Client: The target is the superinfection exclusion protein from Alkanindiges hydrocarboniclasticus, possibly one domain of it: MTGSKPDNNTAINNQAGNFKNPLRVWWIPQFPMDEPFYVAVNTVEEGRLIMDTLAKYDIFQFENRIKPDYSNAGGLEEFEDGEWHEWQNEEGDTIDDLLRAEAGV
The starting binder is a nanobody, numbered sequentially along the chain: EVQLVESGGGLVQAGGSLRLSCAASGSNLDYILSRWYRQAPGKQRELVASIDKHGITNYVDSVKGRFTISRDNAENTLYLQMNSLKPEDTAVYYCWDVIRNGELKIYWGQGTQVTVSS

Structure prediction before any mutation:
Amino acid sequence: MTGSKPDNNTAINNQAGNFKNPLRVWWIPQFPMDEPFYVAVNTVEEGRLIMDTLAKYDIFQFENRIKPDYSNAGGLEEFEDGEWHEWQNEEGDTIDDLLRAEAGV
Amino acid sequence: EVQLVESGGGLVQAGGSLRLSCAASGSNLDYILSRWYRQAPGKQRELVASIDKHGITNYVDSVKGRFTISRDNAENTLYLQMNSLKPEDTAVYYCWDVIRNGELKIYWGQGTQVTVSS
Repeated sequence: MTGSKPDNNTAINNQAGNFKNPLRVWWIPQFPMDEPFYVAVNTVEEGRLIMDTLAKYDIFQFENRIKPDYSNAGGLEEFEDGEWHEWQNEEGDTIDDLLRAEAGV
Repeated sequence: EVQLVESGGGLVQAGGSLRLSCAASGSNLDYILSRWYRQAPGKQRELVASIDKHGITNYVDSVKGRFTISRDNAENTLYLQMNSLKPEDTAVYYCWDVIRNGELKIYWGQGTQVTVSS
């Protein structure tokens, strides 16, 4: 569990097999930001749960007039070969691609 | 190395129109999300409009029906068409892009002044 460039809140899941690339959610709320908000996760499913939760909380805040607008974006990144890249499954789908496919059903 | 350059700001009478442009330098840019922000004197910078990579747009309520955000990927240019301008729209307007070119990065323009006189 070593040798990776440090990032915010890196999570490491030491299961049988023991070596996997770190994952993180990136999230950008409607506030003007210079960098995304990052959340380290251990699995793609944790990443999906975090993204869903952030989106629901943003909607909750807007609907209860805690903030004036709602606009956000997010995704999942994987640390590989010294850099963070957009996560893709074996077919090359991103989290966004998978979510769009699900919404189409 | 990506740079964003705004243009199209200026002085206009209430009820008039302006079209803001934001040109991005570089090639092979993967746009994830684009926004216009504005900042009036003594206020915090606020969202005006956004457009994502699928063309889904959002607007703050105060500009809905008057402003239109669009993007021309062939020209690497983000636009804000502003119609029926009001004195309350007076602000510095900033473009803002999330672009993936290898790593994902956030870029800001330098801002362009819009002044709406009564």

Consultant: Every structure here is modelled, and every change in binding is a computed estimate from the predicted interface; nothing has been measured in a laboratory.

Client: Round one makes three substitutions in the binder: R35K in CDR1, and V98G and L104G in CDR3. What happens?

Consultant: Computed binding goes down by a large margin, so the starting design remains the running best. There, R35 hydrogen-bonds to the backbone of the target's P29 and lies over Q30, V98 touches I28, and L104 covers W26. The variant's complex can't be modelled reliably, so no new contacts can be read. Glycine has no side chain to cover I28 or W26, which may contribute, but the three changes can't be separated.

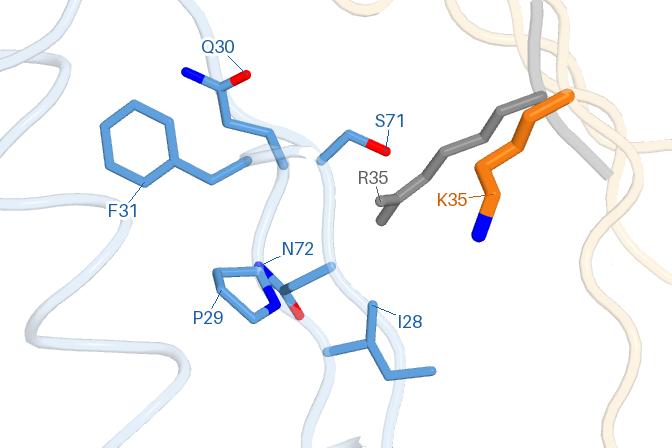
R35K laid onto the earlier design's pose, old side chain gray and new one orange, near target residues P29, Q30 and S71 in blue. Only one of the repeated predictions is pictured each time, with dashes for its possible hydrogen bonds; the description keeps to bonds found in a majority of the models.

Client: Round two goes back to the running best and tries I32V in CDR1 with R100S and L104F in CDR3. Does a larger ring at 104 help?

Consultant: Computed binding drops steeply, and nothing is carried forward. In the running best, I32 and L104 both rest on W26, while R100 forms a salt bridge with E77 and lies along E86. The model again gives no dependable arrangement for the variant. Serine carries no charge, so it can't replace that salt bridge; this is a plausible factor, though not an isolated one.

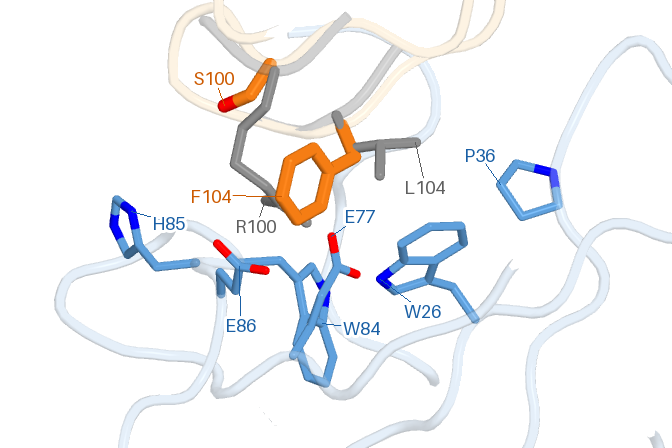
L104F and R100S, with target residues W26, E77 and E86.

Client: Round three combines R35P in CDR1 with L104V and I106W in CDR3. I106 is the new position here. What does it do?

Consultant: I106 sits against I28, D34, E35 and P36 of the target. With the three substitutions together, computed binding goes sharply down, and the running best stays put. The pose is too uncertain to show where W106 would go. Proline can't offer arginine's charged, hydrogen-bonding side chain to the P29 backbone, which may be part of the loss, but the blame can't be divided.

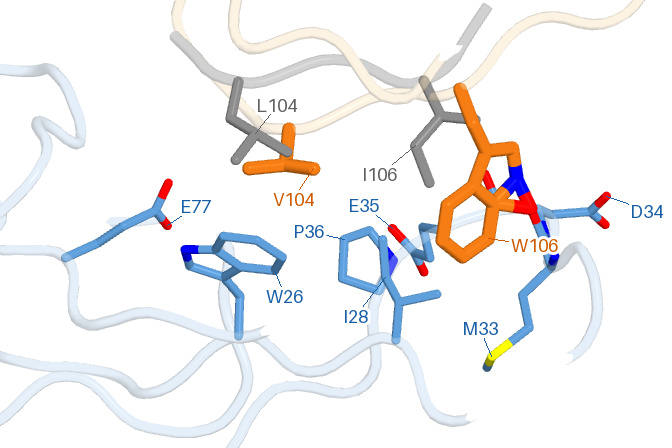
I106W and L104V, with target residues W26, I28, D34 and P36.

Client: Round four is R35L, R100N and L104I, again on the starting design. Two arginines become neutral, and one leucine changes shape.

Consultant: Computed binding goes down, though less drastically than in the rounds before, and the substitutions are dropped. This time the contacts are readable. L35 touches F31 but loses the hydrogen bond to P29's backbone. N100 hydrogen-bonds to E86 but gives up the salt bridge with E77. I104 still covers W26 and also reaches E86. K53 of the binder gains contacts with T94 and D97, while Y37, S50 and W96 each lose a hydrogen bond. The likely cost is lost polar and charged pairing, shared among the changes in some unknown proportion.

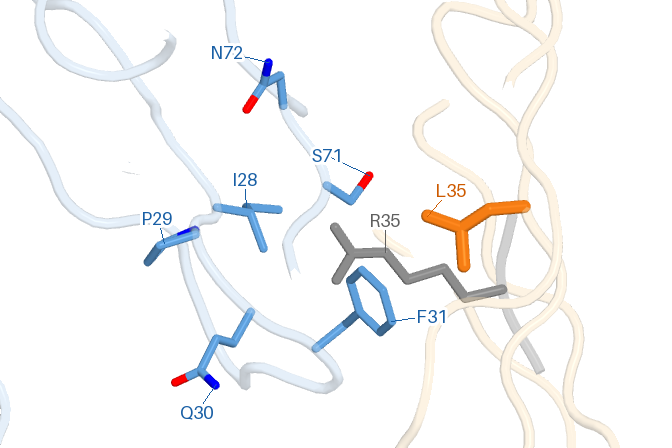
R35L, with target residues P29, Q30 and F31.

Client: Round five is a single substitution, I32L in CDR1, where the side chain faces W26. Does the branching matter?

Consultant: Computed binding holds about level, so I32 stays in the running best. L32 rests on W26 just as I32 does. The two side chains are equally large and equally greasy, which probably explains why the model hardly distinguishes them.

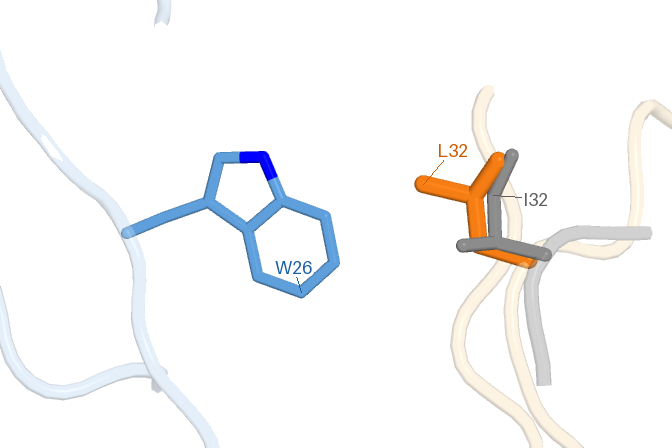
I32L, with target residue W26.

Client: Round six tests CDR3 alone with I106T, a smaller and more polar side chain.

Consultant: Computed binding goes down, and I106 is kept. T106 gains a hydrogen bond to the backbone of D34, but the broad contact with I28, D34, E35 and P36 disappears, and the binder's W108 loses its own hydrogen bond to D34. The inference is that greasy bulk is worth more here than one new polar contact.

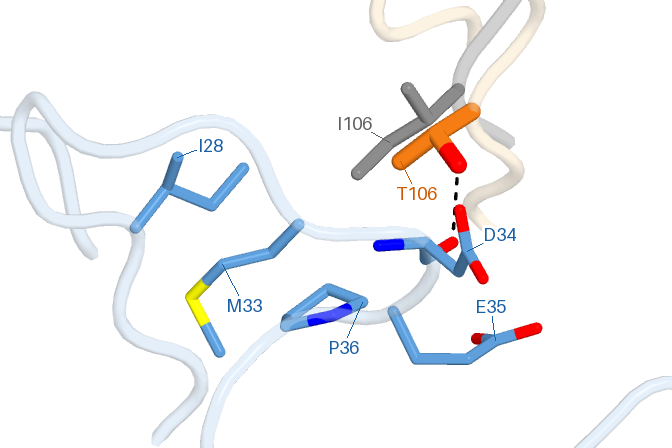
I106T, with target residues I28, D34, E35 and P36.

Client: Round seven spreads across all three loops: L33M in CDR1, H54W in CDR2 and V98I in CDR3.

Consultant: Computed binding goes up, and all three substitutions enter the running best. L33 was only marginally in contact with A73, whereas M33 rests on it properly. H54 hydrogen-bonded to D96 and touched R100; W54 lies against both. I98 keeps V98's contact with I28 and adds W26. Each new side chain is larger and covers more of the target, a reasonable explanation for the gain, but their separate shares are unknown.

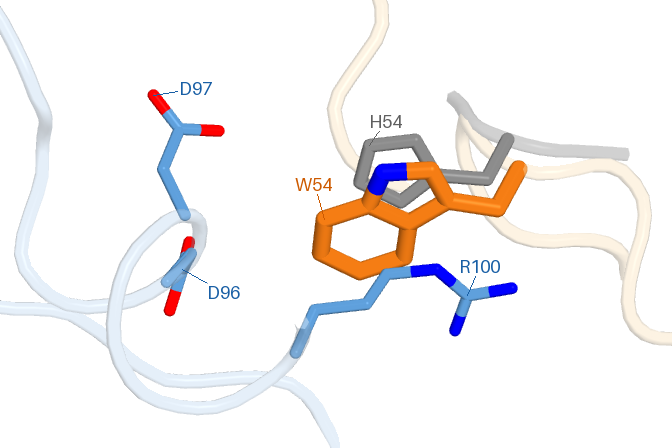
H54W, with target residues D96, D97 and R100.

Client: Round eight returns to I32L, now paired with E103R in CDR3. E103 lies near the target's E83.

Consultant: Computed binding goes up again, and both substitutions are adopted. L32 rests on W26 as before. E103 placed one negative charge near another; R103 removes that clash, though it makes only slight contact with E83. K53 also now forms salt bridges with D96 and D97. Since I32L alone made no difference earlier, E103R looks the likelier source, but that test was on an older background, so this isn't proof.

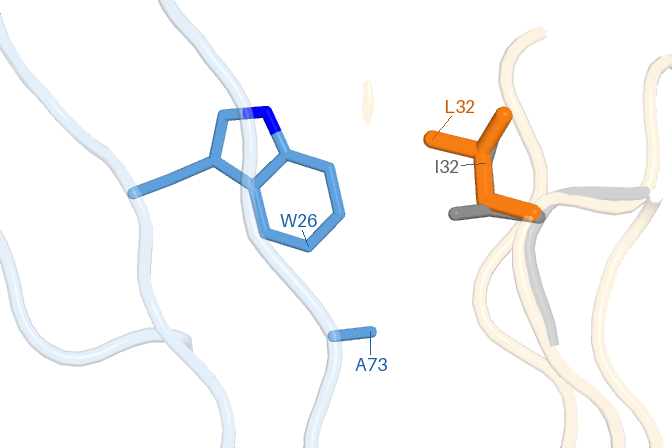
I32L, with target residues W26 and A73.

Client: Round nine pairs W54F in CDR2 with R100H in CDR3. Both replacements keep a ring. Is that enough?

Consultant: No: computed binding falls heavily, and W54 and R100 remain. W54 touched D96, D97 and R100 of the target; F54 reaches only R100. H100 still lies against E86 but has no salt bridge with E77. Y37 also loses a hydrogen bond to F31's backbone, and R45 its contact with P32. The smaller ring and the missing charge pair both fit the decline, without showing which matters more.

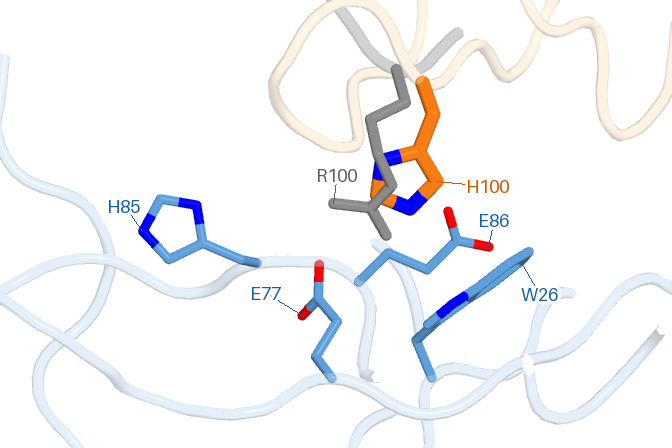
R100H, with target residues W26, E77 and E86.

Client: Round ten is S50D, alone, in CDR2. S50 hydrogen-bonds to the target's S71.

Consultant: Computed binding goes up, and D50 joins the running best. It hydrogen-bonds to S71, exactly as serine did. The listed contacts therefore don't explain the improvement.

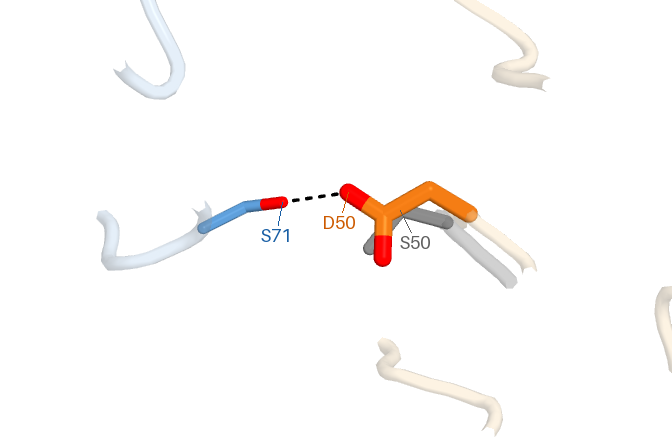
S50D, with target residue S71.

Client: Round eleven changes that same position with D50H and adds L104K in CDR3.

Consultant: Computed binding goes far down, and D50 and L104 are retained. The model can't settle on a trustworthy pose, so the fate of the S71 hydrogen bond and the W26 contact is unknown. Lysine puts a charge where a greasy side chain covered W26, which may hurt, but D50H could be equally responsible.

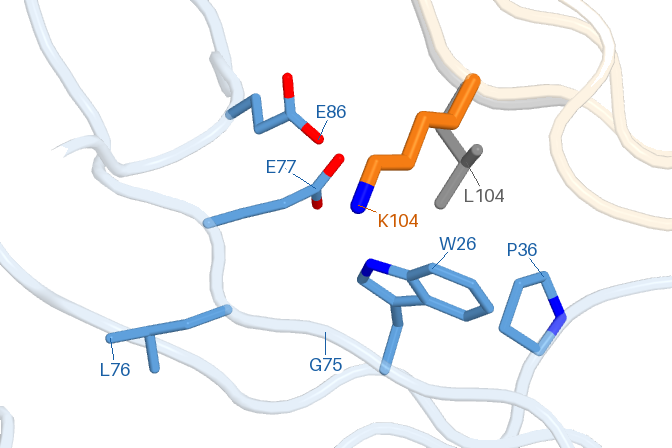
L104K laid onto the earlier design's pose, with target residues W26, E77 and E86.

Client: Round twelve makes two conservative-looking changes: D50E in CDR2 and I106V in CDR3.

Consultant: Computed binding goes down by a wide margin, leaving the running best unchanged. E50 still hydrogen-bonds to S71. V106, however, touches only D34, where I106 also met M33, E35 and P36, and K53 loses its salt bridge with D97. Valine's smaller size fits the thinner contact, but the pair leaves E50's part open.

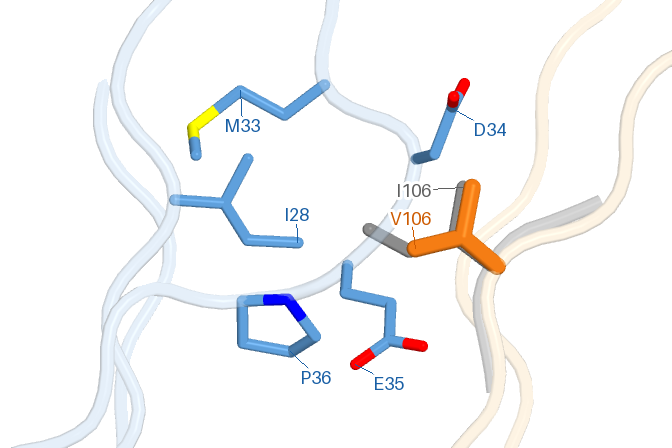
I106V, with target residues M33, D34, E35 and P36.

Client: Round thirteen has W54F again, this time with I106L. Leucine at least matches isoleucine in size.

Consultant: Computed binding still drops greatly, and neither substitution is kept. L106 holds D34, E35 and P36, exchanging M33 for I28. F54 keeps D96 and R100 but loses D97, which W54 both touched and hydrogen-bonded. R35 gains a hydrogen bond to I28's backbone, while Y37 loses its contacts with F31 and K53 its salt bridge with D97. Phenylalanine's side chain can't hydrogen-bond, a likely part of the cost, though I106L isn't cleared.

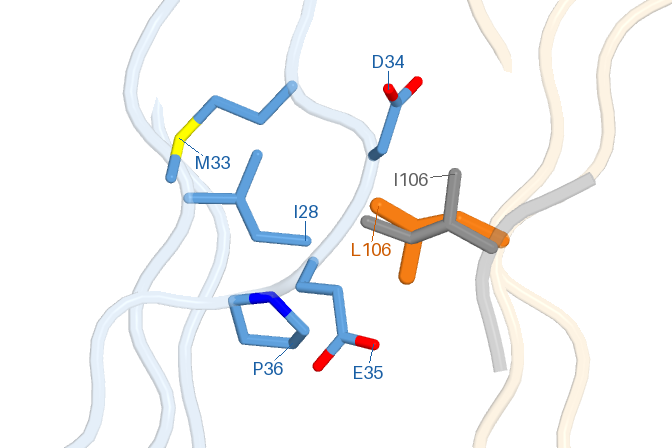
I106L, with target residues I28, D34, E35 and P36.

Client: Round fourteen is M33Y by itself, in CDR1. Could an aromatic ring use the space near A73 better?

Consultant: Computed binding goes down severely, so M33 stays. Y33 actually touches more, meeting W26 as well as A73. Elsewhere, K53 loses its salt bridges with D96 and D97, Y37 loses a hydrogen bond to F31's backbone, and the binder's E46 ends up near D69, like charge to like. Perhaps the bulkier ring shifts the binder; its own contacts don't account for the fall.

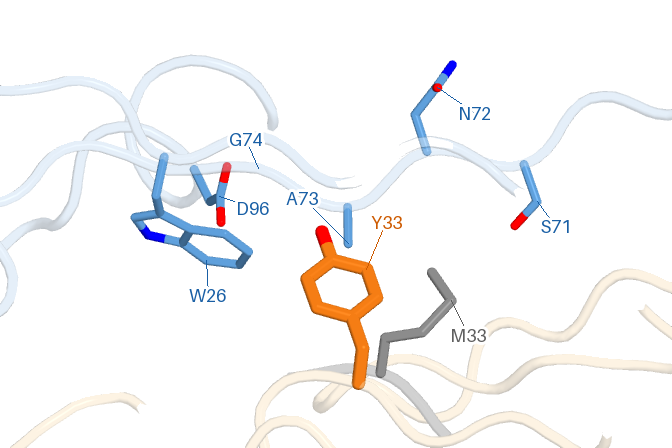
M33Y, with target residues W26, A73 and D96.

Client: Round fifteen isolates D50E. The charge is the same and the side chain slightly longer.

Consultant: Computed binding goes far down, and D50 is kept. The hydrogen bond to S71 survives and L47 gains contact with Q30, but K53 loses its salt bridge with D97. The extra length probably fits poorly. This also shows that D50E needs no partner to cause a large drop.

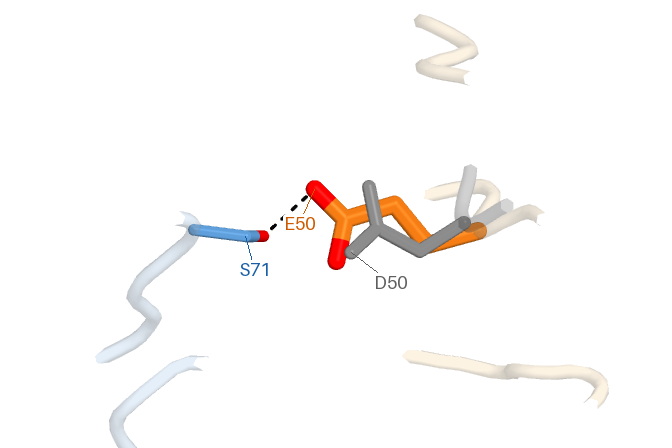
D50E, with target residue S71.

Client: Round sixteen substitutes three positions at once: L32I in CDR1, with D50S and W54H in CDR2.

Consultant: Computed binding goes down, and the substitutions are rejected. I32 still covers W26, and S50 still bonds to S71. H54 hydrogen-bonds to D96 and touches R100 but no longer reaches D97, and K53's salt bridge with D97 goes too. Histidine's smaller ring fits that reduced coverage, though the three effects remain mixed.

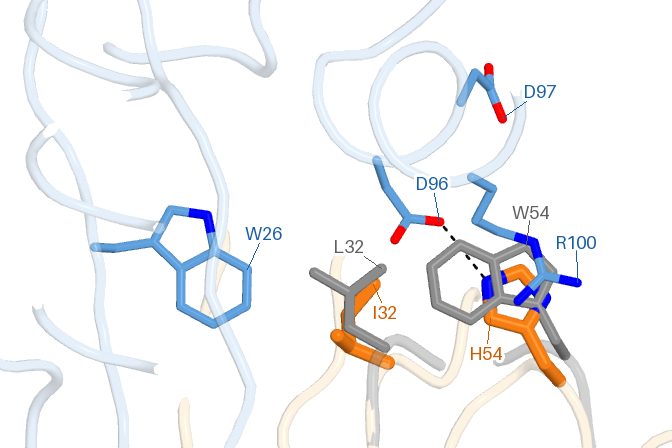
W54H and L32I, with target residues W26, D96, D97 and R100.

Client: Which design finishes as the best, and how does it compare with the start?

Consultant: It is the one reached with S50D, carrying I32L, L33M, S50D, H54W, V98I and E103R. Its computed binding is far above the starting design's, and its predicted interface is confident: EVQLVESGGGLVQAGGSLRLSCAASGSNLDYLMSRWYRQAPGKQRELVADIDKWGITNYVDSVKGRFTISRDNAENTLYLQMNSLKPEDTAVYYCWDIIRNGRLKIYWGQGTQVTVSS

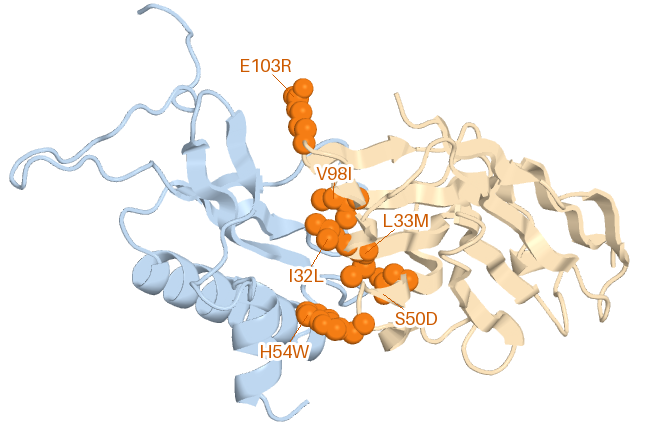
The whole final complex, target pale blue and binder pale orange, with side chains that differ from the start as orange spheres.

Client: So what does this target want from a binder?

Consultant: The predictions favor greasy side chains over W26 and I28: leucine or isoleucine at 32, isoleucine at 98 and leucine at 104. Every replacement tried at 104 coincided with a decline, but always alongside other changes. At 106, isoleucine is preferred; threonine alone lowers computed binding, and valine, leucine and tryptophan appear only in losing combinations. Position 33 suits methionine against A73, and tyrosine is best avoided.

Charge matters at the edges. R100 pairs with E77, K53 with D96 and D97, and R35 hydrogen-bonds to P29's backbone. Replacing either arginine always accompanied a loss, never in isolation; K53 was never changed. An acidic residue at 103, near E83, also looks unwise.

At 50, aspartate is favored over serine, and glutamate is clearly disfavored, so keeping the S71 hydrogen bond isn't sufficient. At 54, tryptophan spans D96, D97 and R100; phenylalanine and histidine cover less and fared worse, though always in company.